Researcher: The target is a CueP family metal-binding protein from Actinomycetes, possibly just one domain of it. Its site consists mostly of loops, and the binder is an 82-residue minibinder.

The target sequence is MTSTRRAALLSAAAIALTLTISSCTASDPAPSPAASSPEGSSAVDDESLEELAGLGAEEIIAALEAVPVSERRDDLRASVESNQVLLSSDGEEISVPVPEGQHHLSVAPYVSSTHDCYYHSLTTCTGELGGEEVTVRIVDDESGEVYVDESTALHDSGYIGFWLPQDRTVTVTVTSDAGEGTVTTSTGEDDLTCLTSLQLT

The starting binder is GRYVEFKDIPERVRDELRRRIEESLRERGLLDDPDFRYDIDEFDFIPKPSSSDPDYQEYFAMAPLEKNGKFAYDFQLMLRVQ

The predicted pose of the binder on its target:
Amino acid sequence: MTSTRRAALLSAAAIALTLTISSCTASDPAPSPAASSPEGSSAVDDESLEELAGLGAEEIIAALEAVPVSERRDDLRASVESNQVLLSSDGEEISVPVPEGQHHLSVAPYVSSTHDCYYHSLTTCTGELGGEEVTVRIVDDESGEVYVDESTALHDSGYIGFWLPQDRTVTVTVTSDAGEGTVTTSTGEDDLTCLTSLQLT
Amino acid sequence: GRYVEFKDIPERVRDELRRRIEESLRERGLLDDPDFRYDIDEFDFIPKPSSSDPDYQEYFAMAPLEKNGKFAYDFQLMLRVQ
């Protein structure tokens, strides 16, 4: 006995004490960013669903993924599906089409822990390795065409995303100082947009 | 065709999906939260063959979950069955 009730009590009690101490001791606001702060979070911070939908799928995805996790809106759902970005807030829902012939794939490589994910949620999905520098290579399994071969940093969210042709099978390879991982996936009408099964070893 | 209804999933898989979803919600503290409710018949389910092991079938279960009538997060869970 005890595991469920005791675990919940231990978690709640310990977290509550920690949270209380954190709120008392972590009250120093970060200094205002001096200059070069990206405009991404302020560009989408207060926009209505209609204003967001007007940006189009490419801009919505880029803008929301660039928002640091701590600055994400808590009132917005933004789900990237194969053919649409589904925006919802306060009981309203708007579908924004993905560009014809394209599939967006958001990749969150991991070392130790991951989460189950099929459609990428731009406001709630978080990967382990935010800010890590990676090299990403994405190759078409049938043609051998290299769609992606770049070195970049994962967003604060732990994700990096790419536009790929629809209806292909691709192999995604991610390399970093923490290791390398490879996963095969596909870009069909009902295929995932969220790749969280790529472990670096 | 890509979404399936919970009632159309084979019974043994439905039983395991219920168990895994409940376990995940419990680990998140949501089952003990009096402001939280869910209905598994409102979840979206996508079956697909496993890309890493062709002898396995995967089922993704997904729902936008609410707390106090407001969006809280996108629940997603994968069950792999042989």

Modeller: All structures and binding outcomes here are predictions, with no measured affinities behind them. The binder initially lays three strands against the target's Asp116 to Tyr119 loop and nearby Arg77, Ser121 and Thr124, while its N-terminus reaches target Asp190.

Researcher: What do Asp41 to Glu and Tyr73 to Asp do?

Modeller: They are predicted to stabilize the complex, so this mutant becomes the parent sequence. Binder loop position 41 makes no lasting contact either way. On strand 3, Tyr73 rests against target Thr124, which the smaller Asp only grazes. These contacts don't explain the gain.

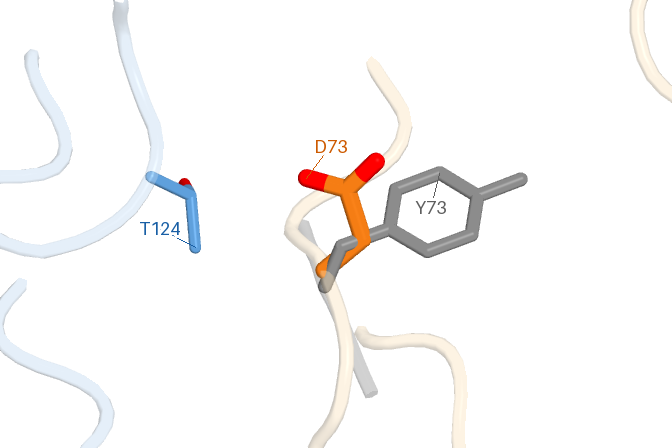
Tyr73 to Asp near target Thr124, with the old binder overlaid on the new pose, the old side chain gray, the new orange and target residues blue. Throughout, dashed lines are the polar contacts of just the one model drawn; the text goes by what most predictions agree on, which may be fewer bonds.

Researcher: How about Tyr38 to Lys, Phe43 to Glu and Pro64 to Ser?

Modeller: They are expected to hurt badly, and no reliable placement emerges. In the parent sequence, strand 2's Pro64 lies against target Ala7 and Arg77. The two loop aromatics have no regular target partner, but might support the binder's fold.

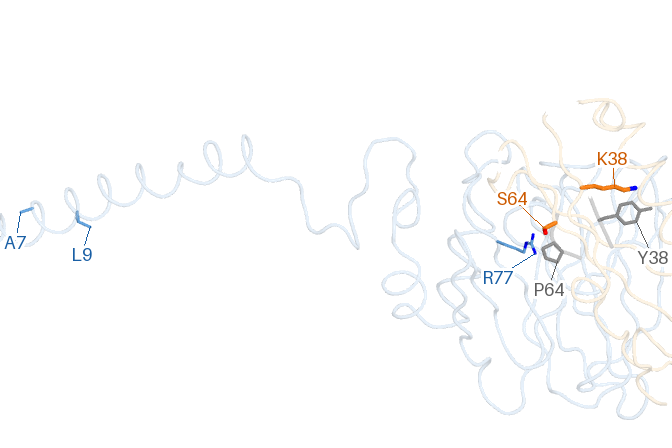
Pro64 to Ser and Tyr38 to Lys, with target Ala7, Leu9 and Arg77.

Researcher: And Ile46 to Tyr with Pro64 to Phe?

Modeller: This mutant is predicted to destabilize the complex greatly. On strand 1, Ile46 touches target Tyr118 and Tyr119, whereas Tyr reaches only Tyr119. Phe64 trades target Ala7 for Thr124. The binder shifts, and its Asp74 loses a salt bridge to target Arg77 and a hydrogen bond to Ser121, perhaps because the rings are too bulky.

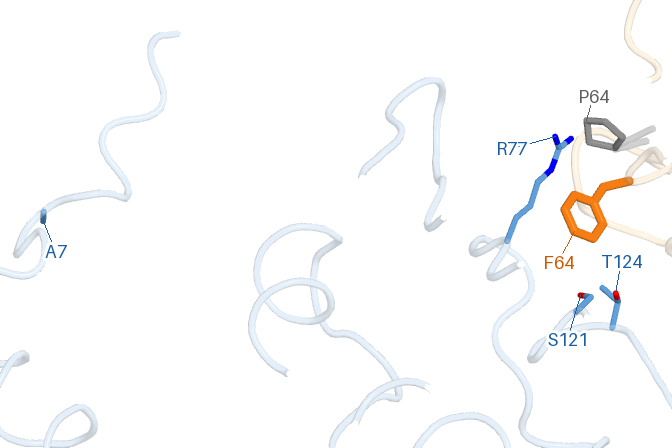
Pro64 to Phe, with target Ala7, Arg77, Ser121 and Thr124.

Researcher: What follows from Gly1 to Ser, Glu66 to Arg and Asp73 to Ala?

Modeller: A large destabilization is predicted. The binder moves, and Ser1 lacks the backbone hydrogen bonds Gly1 makes to target Tyr118 and Asp190, possibly because they need glycine's flexibility. Strand 2's position 66 loses a faint contact with target Ser11, while position 73 still skims Thr124.

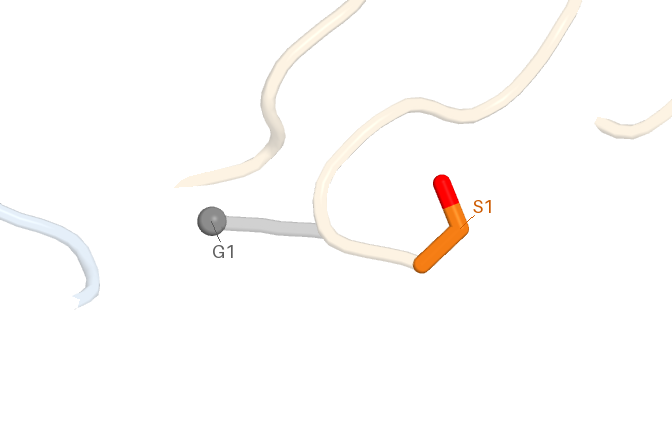
Gly1 to Ser, with the old binder overlaid on the new pose and no target residue close enough to draw.

Researcher: Take Phe71 to Leu, Asp74 to Arg and Gln76 to Leu, all on strand 3.

Modeller: These are expected to hurt severely. Leu71 leaves the patch of target Leu76, Arg77 and Thr124 that Phe covers. With its charge reversed, binder position 74 pairs with target Glu93 instead of Arg77. The binder's new Leu76 still meets target Cys117, but has no amide to hydrogen-bond with the backbone of Tyr118 and Tyr119.

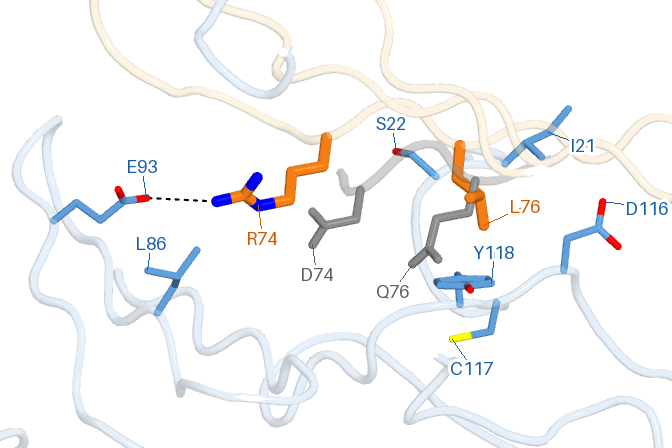
Gln76 to Leu and Asp74 to Arg, with target residues including Glu93, Asp116, Cys117 and Tyr118.

Researcher: What about the loop substitutions Asp35 to Gln and Glu42 to Lys?

Modeller: They are predicted to destabilize the complex. The binder shifts, losing Asp35's light contact with target Ser11 to Ala13 and Glu42's contact with target Arg6. Lysine may be unwelcome near that positive charge.

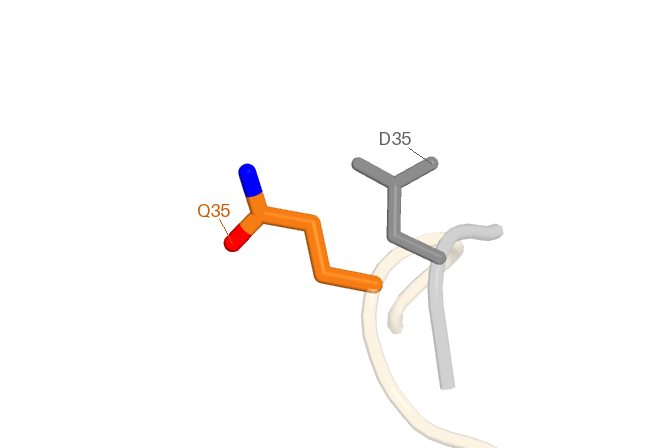
Asp35 to Gln, with the old binder overlaid on the new pose and no target residue within drawing range.

Researcher: How does Pro64 to Phe fare alongside Glu66 to Tyr and Met78 to Pro?

Modeller: The trio is expected to hurt considerably. Phe64 keeps target Arg77 but not Ala7, and Tyr66 finds no partner. Pro78 on strand 3 still touches target Asp116, but loses Met's backbone hydrogen bond to it, as fits a residue with no backbone NH. Binder Asp74 again loses its salt bridge.

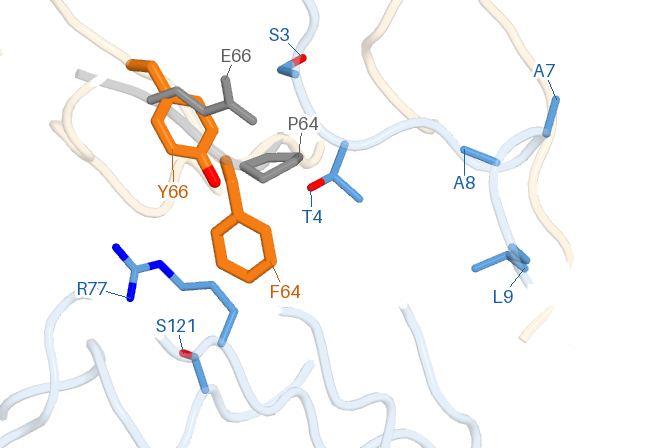
Pro64 to Phe and Glu66 to Tyr, with target residues including Ala7, Arg77 and Ser121.

Researcher: And Asp35 to Ser with Met78 to Leu?

Modeller: The prediction is a less stable complex. Ser35 drops Asp's faint contacts. Leu78 preserves the backbone bond to target Asp116 but no longer nestles against it, so Met's longer, flexible side chain may matter too.

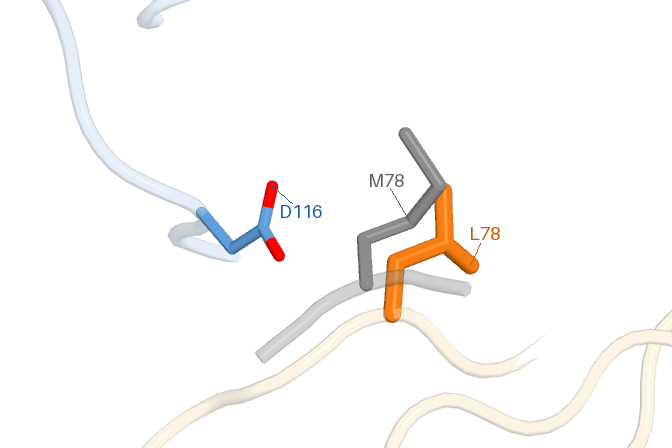
Met78 to Leu beside target Asp116.

Researcher: What happens with Asp39 to Tyr and Gly69 to Leu?

Modeller: They are expected to hurt greatly, and the binder docks differently. Neither loop position holds the target before or after, so contacts offer no explanation. Replacing glycine might strain a turn.

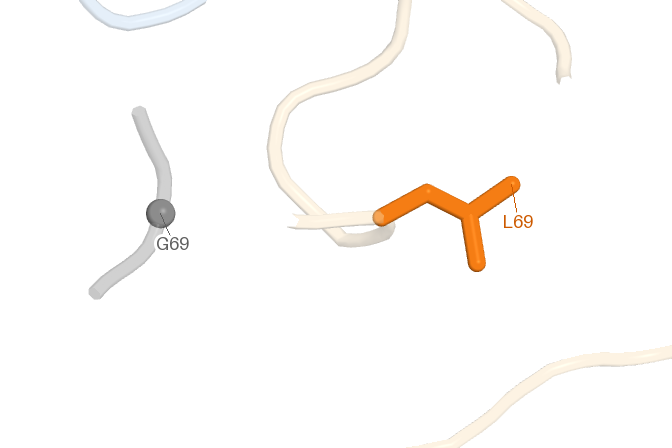
Gly69 to Leu, with the old binder overlaid on the new pose and no target residue near enough to show.

Researcher: Consider Glu42 to Met, Phe43 to Trp and Glu66 to Asp.

Modeller: This mutant is predicted to destabilize the complex sharply. Its placement is too uncertain to read contacts from. It removes the acid beside target Arg6, enlarges the neighbouring ring and shortens the side chain near target Ser11; any could contribute.

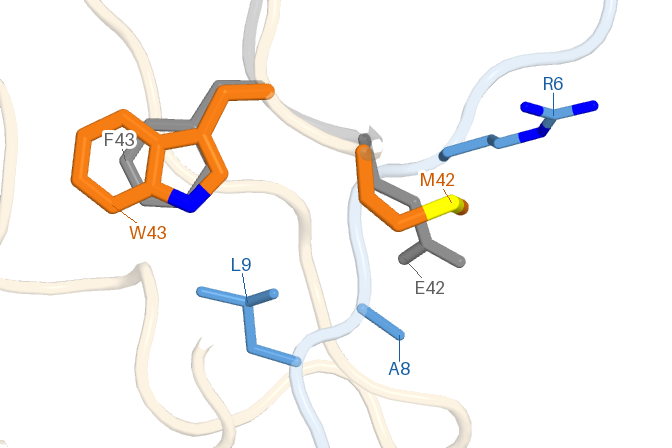
Glu42 to Met and Phe43 to Trp, overlaid on the earlier pose, with target Arg6, Ala8 and Leu9.

Researcher: What about Phe60 to Tyr and Met62 to Leu on strand 2?

Modeller: They are expected to help, and both enter the parent sequence. Tyr60 gives up target Cys117 but stays on Tyr118. Leu62 spans target Tyr118 and Tyr119, where Met reaches only the first. As the binder shifts, its Tyr3 gains a hydrogen bond to Tyr119, though its Ile46 loses that ring. Branched leucine may suit this aromatic surface, but neither substitution appears alone.

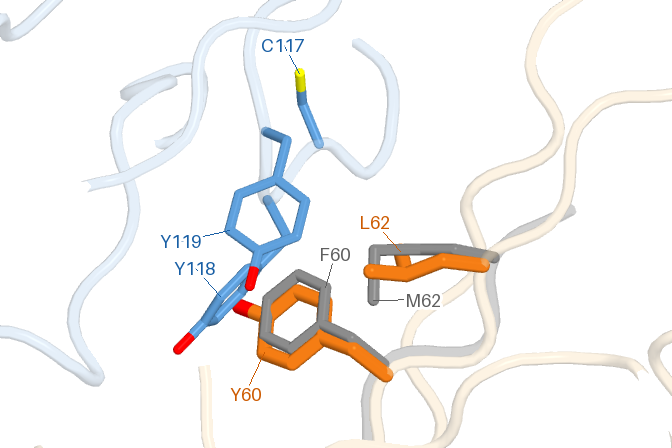
Phe60 to Tyr and Met62 to Leu, with target Cys117, Tyr118 and Tyr119.

Researcher: How do Arg2 to His and Phe71 to Tyr compare?

Modeller: Predicted stability is essentially unchanged, so the parent sequence stays. Near the N-terminus, His2 loses Arg's salt bridge to target Asp190. Tyr71 retains Phe's packing and hydrogen-bonds to target Ser121 and Thr124, but binder Asp74 loses those same bonds, suggesting a trade with little net gain.

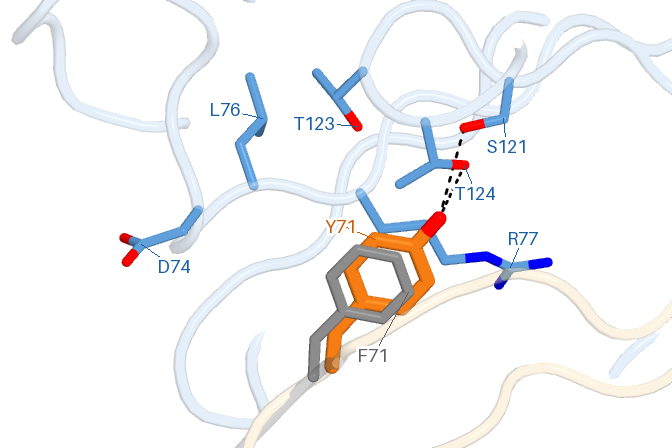
Phe71 to Tyr, with target residues including Leu76, Arg77, Ser121 and Thr124.

Researcher: And Leu62 to Phe, Leu77 to Phe and Met78 to Ser?

Modeller: They are predicted to destabilize the complex substantially. Phe62 still meets both target tyrosines, and strand 3's position 77 still brushes target Asp116. Ser78 keeps the backbone bond to Asp116 and replaces Met's packing with another hydrogen bond. The binder shifts, but these modest changes don't readily account for so large a loss.

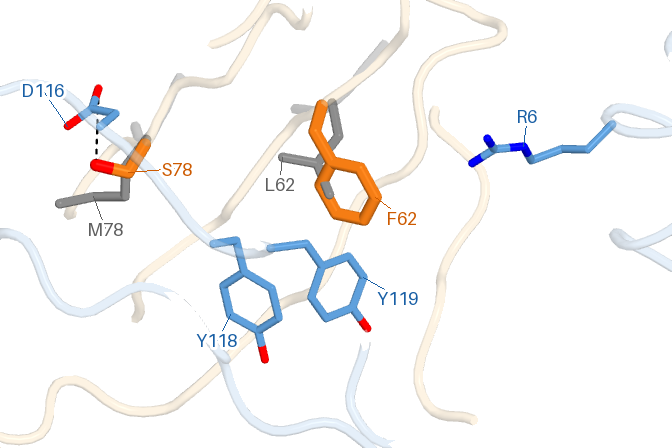
Leu62 to Phe and Met78 to Ser, with target Arg6, Asp116, Tyr118 and Tyr119.

Researcher: What comes of Tyr60 to Trp with Asp74 to Ile?

Modeller: The pair is expected to hurt. In a different binding arrangement, Trp60 extends from target Tyr118 to Asp116 and Cys117. Nonpolar Ile74 merely grazes target Tyr119, forfeiting the salt bridge to Arg77 and hydrogen bonds to Ser121 and Thr124. Broader packing apparently cannot replace that network.

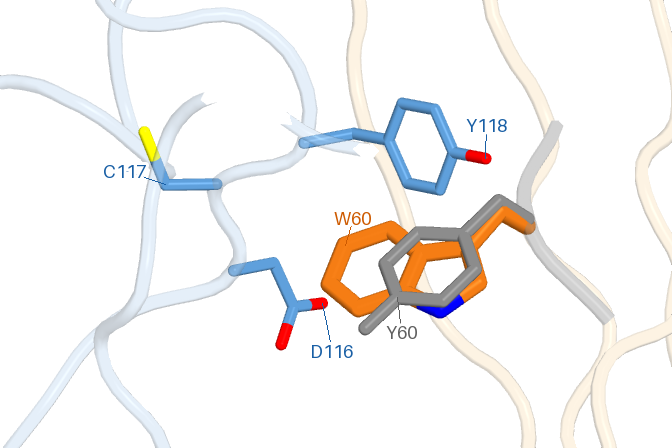
Tyr60 to Trp, with the old binder overlaid on the new pose, beside target Asp116, Cys117 and Tyr118.

Researcher: What about Lys48 to Met and Phe71 to Lys?

Modeller: A major destabilization is predicted. On strand 1, Met48 loses Lys's contact with target Tyr118 and salt bridge to Asp191. Lys71 abandons the ring's patch for target Glu93, and the binder shifts. Both mutants lacking an aromatic at 71 lose this patch, so the ring probably helps seat the binder.

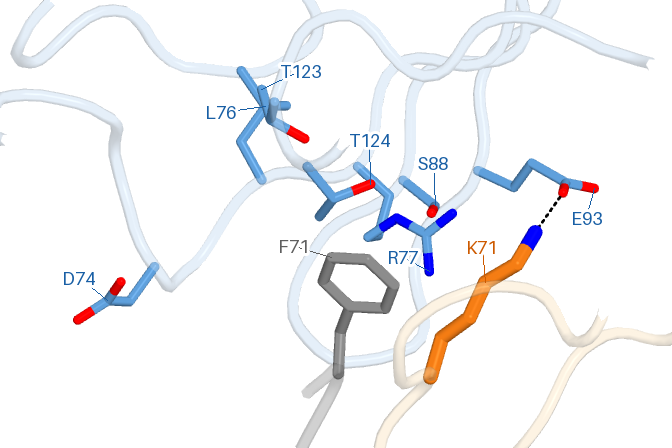
Phe71 to Lys, with target residues including Leu76, Arg77, Glu93 and Thr124.

Researcher: Take Arg2 to Lys, Pro47 to Val and Ala72 to Leu.

Modeller: These are predicted to stabilize the complex, and the parent sequence takes all three. Lys2 loses the salt bridge to target Asp190, and binder Lys48 loses its contacts too. Instead, the shifted binder's Gly1 forms backbone hydrogen bonds with target Tyr118, Asp190 and Asp191. Positions 47 and 72 have no steady target contact either way, but Val and Leu may favor their strands.

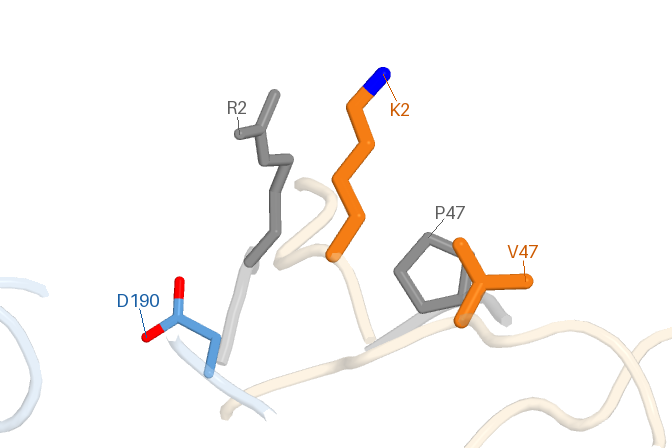
Arg2 to Lys and Pro47 to Val, with target Asp190.

Researcher: And Tyr3 to Ser, Leu62 to Phe and Gln76 to Lys?

Modeller: They are expected to hurt. Ser3 loses Tyr's packing and hydrogen bond with target Tyr119 and only skims Asp190. Phe62 keeps Tyr119 but loses Tyr118. Lys76 stays against target Cys117 without Gln's bonds to the backbone. Each plausibly loosens the hold on this loop.

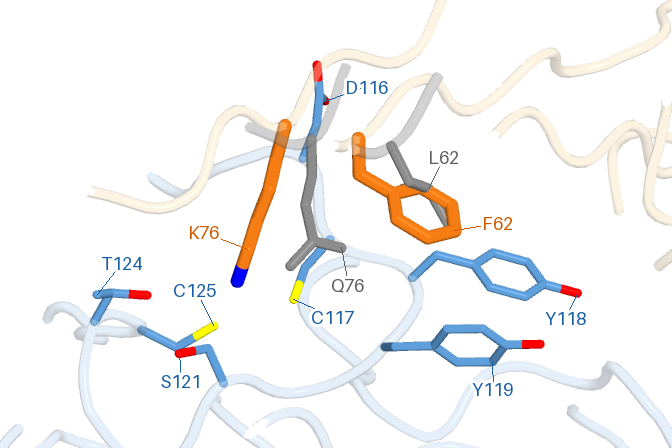
Gln76 to Lys and Leu62 to Phe, with target residues including Cys117, Tyr118 and Tyr119.

Researcher: Which design comes out best overall?

Modeller: The one carrying Lys2, Glu41, Val47, Tyr60, Leu62, Leu72 and Asp73. It is predicted to form a far more stable complex than the start, with a confidently modelled interface.

Its sequence is GKYVEFKDIPERVRDELRRRIEESLRERGLLDDPDFRYDIEEFDFIVKPSSSDPDYQEYYALAPLEKNGKFLDDFQLMLRVQ

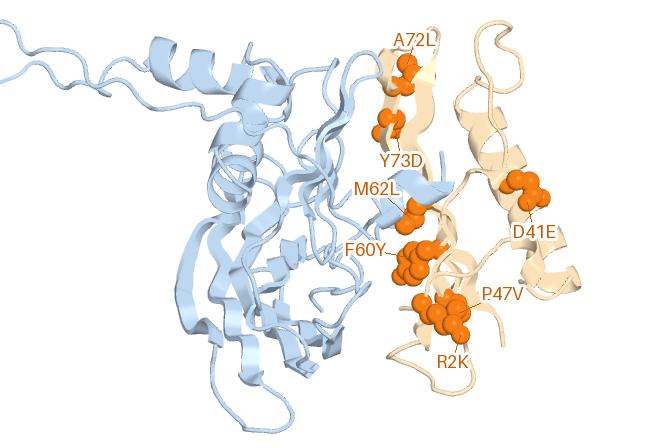
The final complex, with the target pale blue, the binder pale orange and side chains differing from the start as orange spheres.

Researcher: What does this target want from a binder?

Modeller: The predictions favor covering target Tyr118 and Tyr119 with hydrophobic and aromatic side chains: binder Tyr3, Ile46, Tyr60 and Leu62. Around target Arg77, they favor compact Pro64, an aromatic ring at 71 and acidic Asp74, which also bonds to target Ser121 and Thr124. Binder Gln76 supplies an amide for the target loop's backbone, Met78 holds target Asp116, and Gly1 anchors the terminus, where a salt bridge from position 2 appears dispensable.

Since substitutions come in groups, individual blame is uncertain. Still, the predictions argue against larger rings at binder positions 46, 62 and 64, removing the ring at 71, replacing Asp74, Gln76 or Met78, and assuming that loops without target contacts are free to change.